The target is the type II restriction enzyme HgiCI from Herpetosiphon aurantiacus.

Target sequence: MNYQRSFEDLEFNAIKWWPQELSATVAEASVLPILISSQDLFISILKLSGTHPEQIFDVINAAQISANLFLKHLVVLADYGGEMIKRLGKEFQEIFPRMDSTLEYYMNYTFKGEQYTYIFKKLPIKGLDNSKLAIDGKAIIEIKPLSDLYRDMIMILLYGSTTEQFNLAGLEKCEIGTILGKNEIIYTYITQKYLYVSRITNGANTNSLGQIAQTYVCDILSKYLPNDYSVTRNGKILLSDLNSQDSTKTSFDILVEFADKKVGIEVSFQVTTNSTIERKAGQARDRQNRMHAHYYWIAYVIDGAGNFERSGAVRAICRYSDCTVAYSESEIAVLAAFIQEKFNA

Starting nanobody, numbered sequentially along the chain: QVQLVESGGALVQPGGSLRLSCAASGFTFSSYWMRWYRQAPGKEREWVAAISSSGQSFAYEDSVKGRFTISRDDARNTVYLQMNSLKPEDTAVYYCAAERYTMQLTSDSGTSEHTYYDHWGQGTQVTVSS

Predicted complex (target, then binder):
Amino acid sequence: MNYQRSFEDLEFNAIKWWPQELSATVAEASVLPILISSQDLFISILKLSGTHPEQIFDVINAAQISANLFLKHLVVLADYGGEMIKRLGKEFQEIFPRMDSTLEYYMNYTFKGEQYTYIFKKLPIKGLDNSKLAIDGKAIIEIKPLSDLYRDMIMILLYGSTTEQFNLAGLEKCEIGTILGKNEIIYTYITQKYLYVSRITNGANTNSLGQIAQTYVCDILSKYLPNDYSVTRNGKILLSDLNSQDSTKTSFDILVEFADKKVGIEVSFQVTTNSTIERKAGQARDRQNRMHAHYYWIAYVIDGAGNFERSGAVRAICRYSDCTVAYSESEIAVLAAFIQEKFNA
Amino acid sequence: QVQLVESGGALVQPGGSLRLSCAASGFTFSSYWMRWYRQAPGKEREWVAAISSSGQSFAYEDSVKGRFTISRDDARNTVYLQMNSLKPEDTAVYYCAAERYTMQLTSDSGTSEHTYYDHWGQGTQVTVSS
Repeated sequence: MNYQRSFEDLEFNAIKWWPQELSATVAEASVLPILISSQDLFISILKLSGTHPEQIFDVINAAQISANLFLKHLVVLADYGGEMIKRLGKEFQEIFPRMDSTLEYYMNYTFKGEQYTYIFKKLPIKGLDNSKLAIDGKAIIEIKPLSDLYRDMIMILLYGSTTEQFNLAGLEKCEIGTILGKNEIIYTYITQKYLYVSRITNGANTNSLGQIAQTYVCDILSKYLPNDYSVTRNGKILLSDLNSQDSTKTSFDILVEFADKKVGIEVSFQVTTNSTIERKAGQARDRQNRMHAHYYWIAYVIDGAGNFERSGAVRAICRYSDCTVAYSESEIAVLAAFIQEKFNA
Repeated sequence: QVQLVESGGALVQPGGSLRLSCAASGFTFSSYWMRWYRQAPGKEREWVAAISSSGQSFAYEDSVKGRFTISRDDARNTVYLQMNSLKPEDTAVYYCAAERYTMQLTSDSGTSEHTYYDHWGQGTQVTVSS
């Protein structure tokens, strides 16, 4: 087993995004993991929808993606958030013209240089918001069929920027229809938006995501380790020297103990880049030295696309770590093997 | 057996109106985009109008915008072309067409197999002459 990893080896084994096993749990804390795990499918739908302006609905049905999840992808990429959706609902009848003969509202739009007219079937409705569209929080995992409401909303999010009313209610942001079937542009557009999406969805649930990540690692370690090993979240060790009156204990994200042997484990999963990994890197040498002075070991579980953008910090961690692994179950099994090797030696 | 049968073509004076019908059978009409094409003597067939399978999107060739209206009636499996303010240059054989793309996503990278279906009627003659 390779326990002392280079940055390149660690990144090669990294999943960079949330494990599939955590999709439902993380959906309670953030929609970002479910968006990322469905990204390839979403990109494929956009690539295959370039023949005519409503082809995307046939592709959505063939892909069996839920309509609310597909709509959430569009909302996030267009930066058409909940305030804009509420404004669209309140101002709908002022934005879109109405057919004299049927009283149905319509949108003139452009697809590949040709002008079309789309007749709304469900909109307008009272109280249009994210809740009615099931695109916030836990509702995103509900499987919603492609209803008339979702069809109407998707048409607006795709083509709103091509309408005469593009200056109203943020419709200038609704431009994704212009890139349908354009494979090179789609990939570039989606990739650039992922950094933006990560920033707007990261903040409010960061503590919850950290605890979810720790619990995941603990559960897998407990699966592979003997039952008489203690696996504790937020464990503390007294690491004072002989001449210190300091009784302050040192905290680790996960602590594994058996008899008088200990491994302290630090956990970091960051899909966005931030300074958290640099703080851990700055402490890595000192923490390793203090653990080794007590004949203990230190390990790290490091993953997430954002952490790997900070290559200097991750290299420093790898250098001052006894074992560094990524987040997949097979990678955490390597950490379990390291712990058993050290505890049995 | 797939059939598209156009009707309603006639001789009319300039400024007149006609309504063309296209009755469909032998396929799931509601799954198809419906289009009208026309072909004048000695010219290539050209697109005139289109309506989506849902009936919610439609488009027109520039020279007929504001004069022609496409519609569909899924209960009768029929598409219509209402032609108003007819001009001598509208003289042509008018064809109804149905088209559908289906697809199956493969497991890898979103690669797909597309199956394209199209069906054509035999046409109906429209003549605009004084």

All structures here are predicted, and every shift in binding is computed from them rather than measured.

## Step 1: A59I and Y101H

The binder's Ala59, in CDR2, rests against target Tyr116, while its Tyr101, in CDR3, lies against target Thr51 and His52. Together, A59I and Y101H give a probable loss in predicted binding, so the starting design remains the parent, the best design so far.

Ile59 touches target Glu114, Gln115 and Tyr116, and His101 hydrogen-bonds to target Thr51 and Gln55, while binder Trp33 loses touch with target Glu54. Added contacts need not make a better interface, and neither change can be blamed alone.

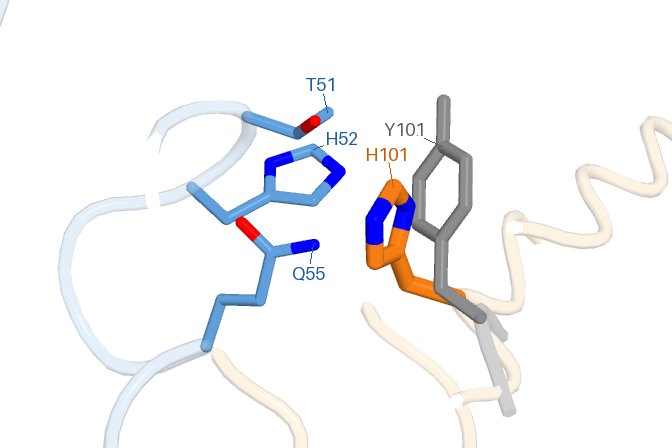
Y101H beside target Thr51, His52 and Gln55, with the old side chain gray, the new one orange and target residues blue. Dashes in these pictures mark polar contacts in a single prediction; the description keeps to bonds found in a majority of the models.

## Step 2: S54N

Binder Ser54, in CDR2, hydrogen-bonds to target Glu54. With S54N, computed binding goes down sharply.

The variant has no reliable docked structure. Asparagine can also donate hydrogen bonds, but its longer amide may not fit where a small hydroxyl meets the carboxylate.

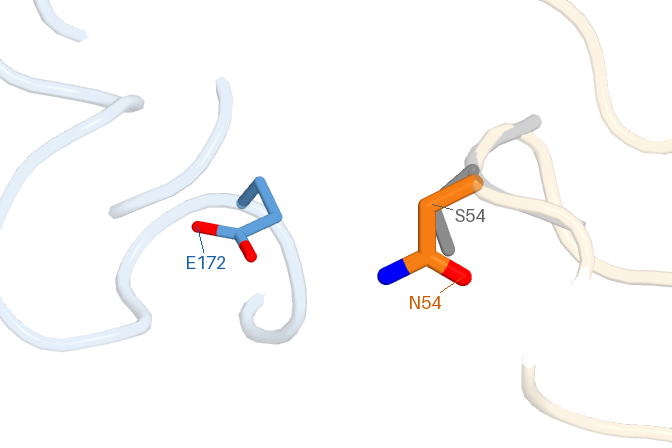
S54N with target Glu172, the parent overlaid on the new pose.

## Step 3: F58R and Q104K

Binder Phe58 pairs its backbone with that of target Thr117 and leans on Thr117 and Ile119; binder Gln104, in CDR3, makes no lasting contact. F58R with Q104K brings a slight predicted gain, and both are carried forward.

Arg58 keeps the backbone bond and the Ile119 contact, suggesting that an aromatic ring is unnecessary here. Lys104 finds no steady partner, and binder Trp33 parts from target Glu54. The contacts do not explain the gain, which belongs to the pair.

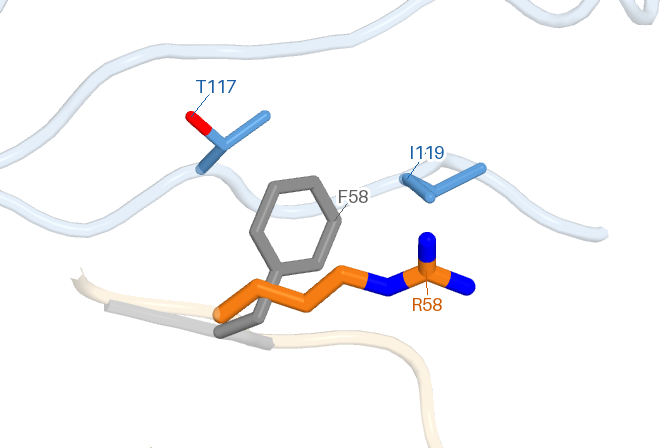
F58R beside target Thr117 and Ile119.

## Step 4: Y101Q

In the new parent, Tyr101 sits against target Thr51. Y101Q, which trades the ring for a flexible amide, is predicted to be very harmful.

No dependable complex emerges. A plausible reading is that this part of the target needs a broad, flat surface to rest against.

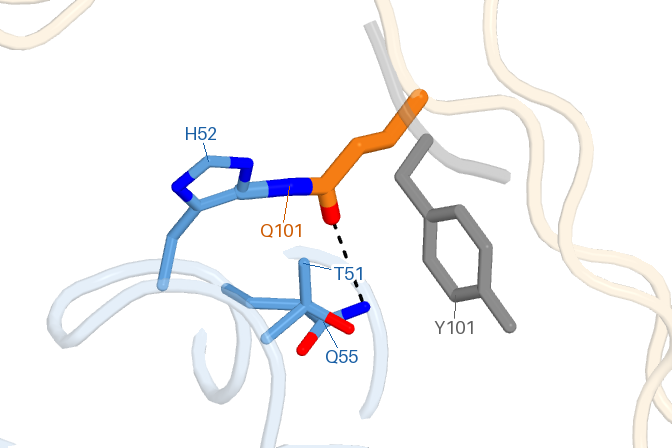
Y101Q near target Thr51, His52 and Gln55.

## Step 5: Q56I

Binder Gln56, in CDR2, hydrogen-bonds to target Tyr118 and the backbone of Ile119, and lies along target Tyr118 and Lys121. The result of Q56I is a large predicted loss.

The binder's placement becomes uncertain. Isoleucine has no polar side-chain group, and its branching near the main chain may also disturb the backbone pairing with the target strand.

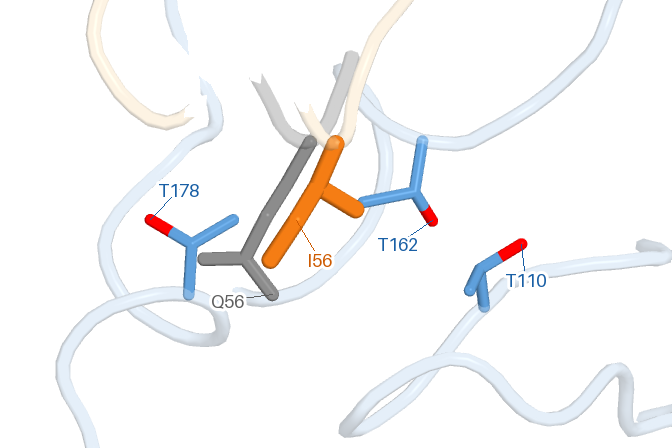
Q56I with target Thr110, Thr162 and Thr178, the parent superimposed on the new pose.

## Step 6: Y101F

Y101F removes only the hydroxyl from binder Tyr101, the neighbor of target Thr51. Computed binding is essentially unchanged, and the parent keeps tyrosine.

Phe101 touches target Gln55 instead. Set beside Y101Q, this suggests that the ring matters much more than the hydroxyl.

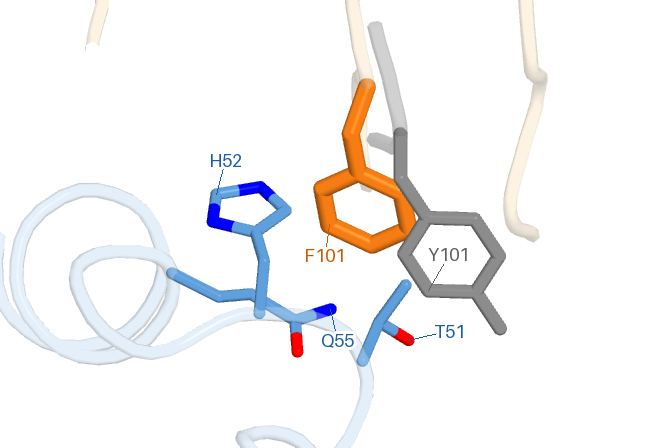
Y101F near target Thr51, His52 and Gln55.

## Step 7: S57T

Binder Ser57 nestles against target Glu54, bonding to it through both backbone and side chain, and also hydrogen-bonds to target Tyr109. S57T adds a methyl group, and computed binding goes far down.

There is no trustworthy pose to inspect. Because threonine retains a hydroxyl, the likely problem is crowding, which could turn that group away from its partners.

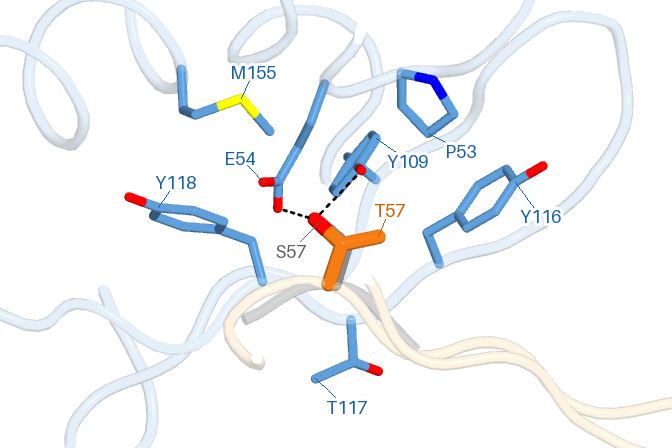
S57T among target residues including Glu54, Tyr109, Tyr116 and Tyr118.

## Step 8: A59S

A59S adds a hydroxyl to binder Ala59, whose methyl meets target Tyr116. The change is predicted to be strongly harmful.

The model settles on no clear arrangement. Burying a hydroxyl without a partner may be costly here; nonpolar isoleucine, in step 1, at least preserved a defined interface.

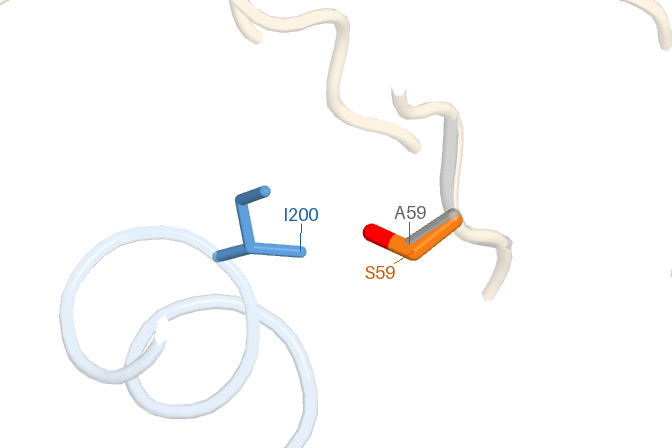
A59S with target Ile200, the parent overlaid on the new pose.

## Step 9: Y101W

Y101W enlarges the ring system of binder Tyr101, which contacts target Thr51. This gives a predicted gain, and the variant becomes the parent.

Trp101 covers both Thr51 and His52 of the target. Its indole probably offers that loop more surface, consistent with phenylalanine matching tyrosine and glutamine falling far short.

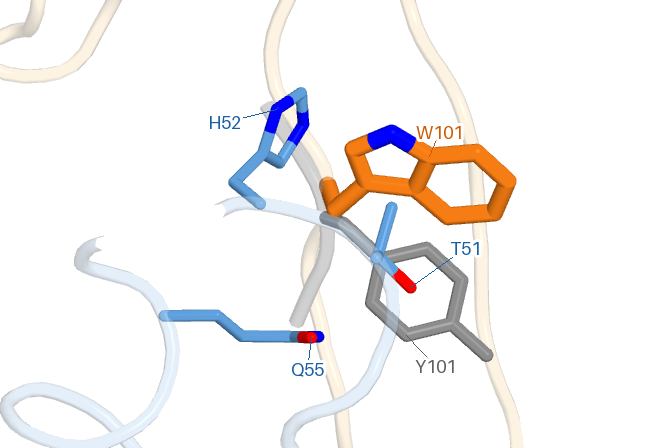
Y101W near target Thr51, His52 and Gln55.

## Step 10: S57A

S57A removes the hydroxyl through which binder Ser57 bonds to target Glu54 and Tyr109. A large predicted loss follows.

The complex cannot be modelled with confidence. Taken with S57T, this implies that the position needs both a hydroxyl and a very small side chain.

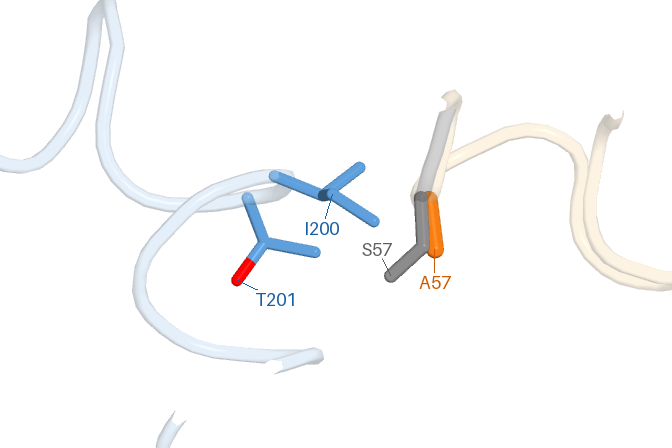
S57A with target Ile200 and Thr201, the parent superimposed on the new pose.

## Step 11: L105K

Binder Leu105, in CDR3, lies on the target's helical residues Leu48, Ala62 and Ala63. With L105K, computed binding goes down steeply.

Lys105 holds no steady contact, and binder Arg58, Trp101 and Met103 lose target Ile119, Thr51 and Val59, respectively. New contacts, including a hydrogen bond from binder Arg35 to target His52, do not compensate. A charged group probably suits this nonpolar patch poorly.

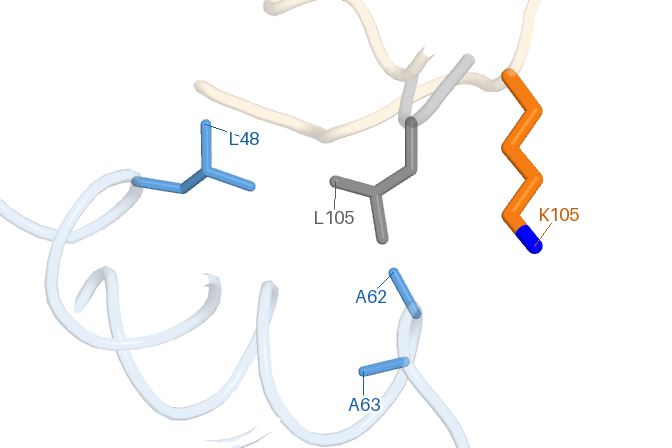
L105K beside target Leu48, Ala62 and Ala63.

## Step 12: M103F

Binder Met103, in CDR3, touches target Leu48 and Val59. M103F is predicted to be very helpful and joins the parent.

Phe103 lies across target Asp58, Val59 and Ala62. Binder His114 gains hydrogen bonds to target Gln55 and the Leu48 backbone, while binder Ser112 leaves Leu48. The rigid ring may fit the helix better than flexible methionine and help seat the rest of CDR3.

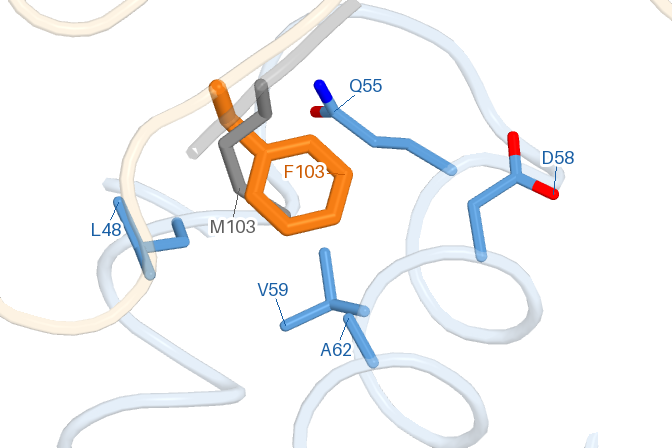
M103F among target Leu48, Gln55, Asp58, Val59 and Ala62.

## Step 13: S109L

Binder Ser109, in CDR3, only grazes target Asn183. S109L produces a predicted loss, so serine stays.

Leu109 merely brushes target Leu48. Binder Phe103 gains that leucine but loses target Asp58, binder Trp33 loses its hydrogen bond to target His52, and binder Arg58 leaves target Ile119. The larger side chain may shift the loop while burying little of itself.

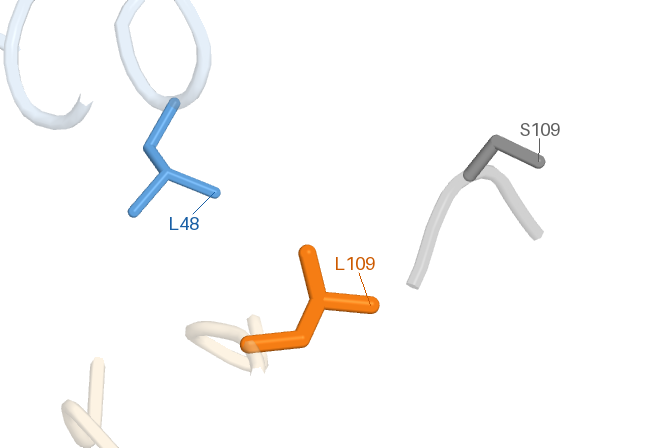
S109L with target Leu48, the parent overlaid on the new pose.

## Step 14: L105K alongside Phe103

In the parent carrying Phe103, Leu105 touches target Ala62 and Ala63. Here too, L105K gives a large predicted loss.

Lys105 now hydrogen-bonds to the Ala62 backbone and touches Ala63. However, binder His114 loses its bonds to target Leu48 and Gln55, and binder Phe103 loses target Asp58. A new polar bond apparently cannot replace leucine's nonpolar fit.

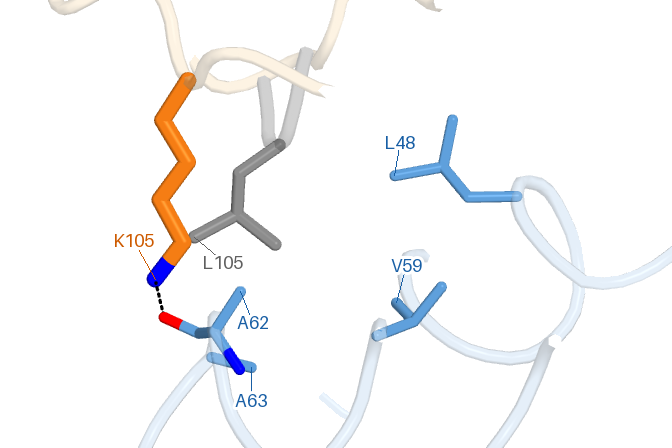
L105K near target Leu48, Val59, Ala62 and Ala63.

## The best design and what the target favors

The best design carries F58R, Y101W, M103F and Q104K. Its computed binding is far above that of the start, and its interface is predicted with confidence.

Final sequence: QVQLVESGGALVQPGGSLRLSCAASGFTFSSYWMRWYRQAPGKEREWVAAISSSGQSRAYEDSVKGRFTISRDDARNTVYLQMNSLKPEDTAVYYCAAERWTFKLTSDSGTSEHTYYDHWGQGTQVTVSS

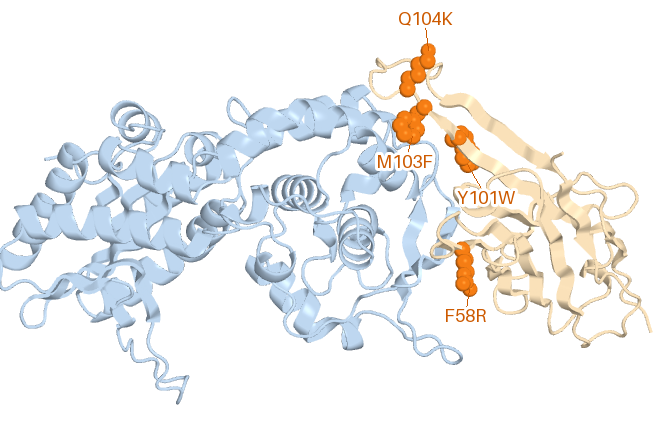
The final complex, with the target pale blue, the binder pale orange and side chains that differ from the start as orange spheres.

In CDR2, the predictions favor a precise, largely polar fit: binder Ser52, Ser54 and Ser57 around target Glu54, with binder Gln56 and the backbone of position 58 bonded to the target strand from Thr117 to Ile119. Position 58 accepts phenylalanine or arginine, while small, nonpolar Ala59 suits target Tyr116. Binder Trp33 and Lys65 bond to target His52 and Gln115, respectively, though neither is varied here, nor is Ser52.

In CDR3, they favor aromatic and nonpolar surface: a large ring at 101 against target Thr51 and His52, phenylalanine at 103 over target Val59, and leucine at 105 by target Ala62 and Ala63, with binder His114 supplying hydrogen bonds nearby. They argue against enlarging the binder's serines at 54 or 57, removing the polar groups at 56 or 57, adding a hydroxyl at 59, losing the ring at 101, or placing lysine at 105 or leucine at 109.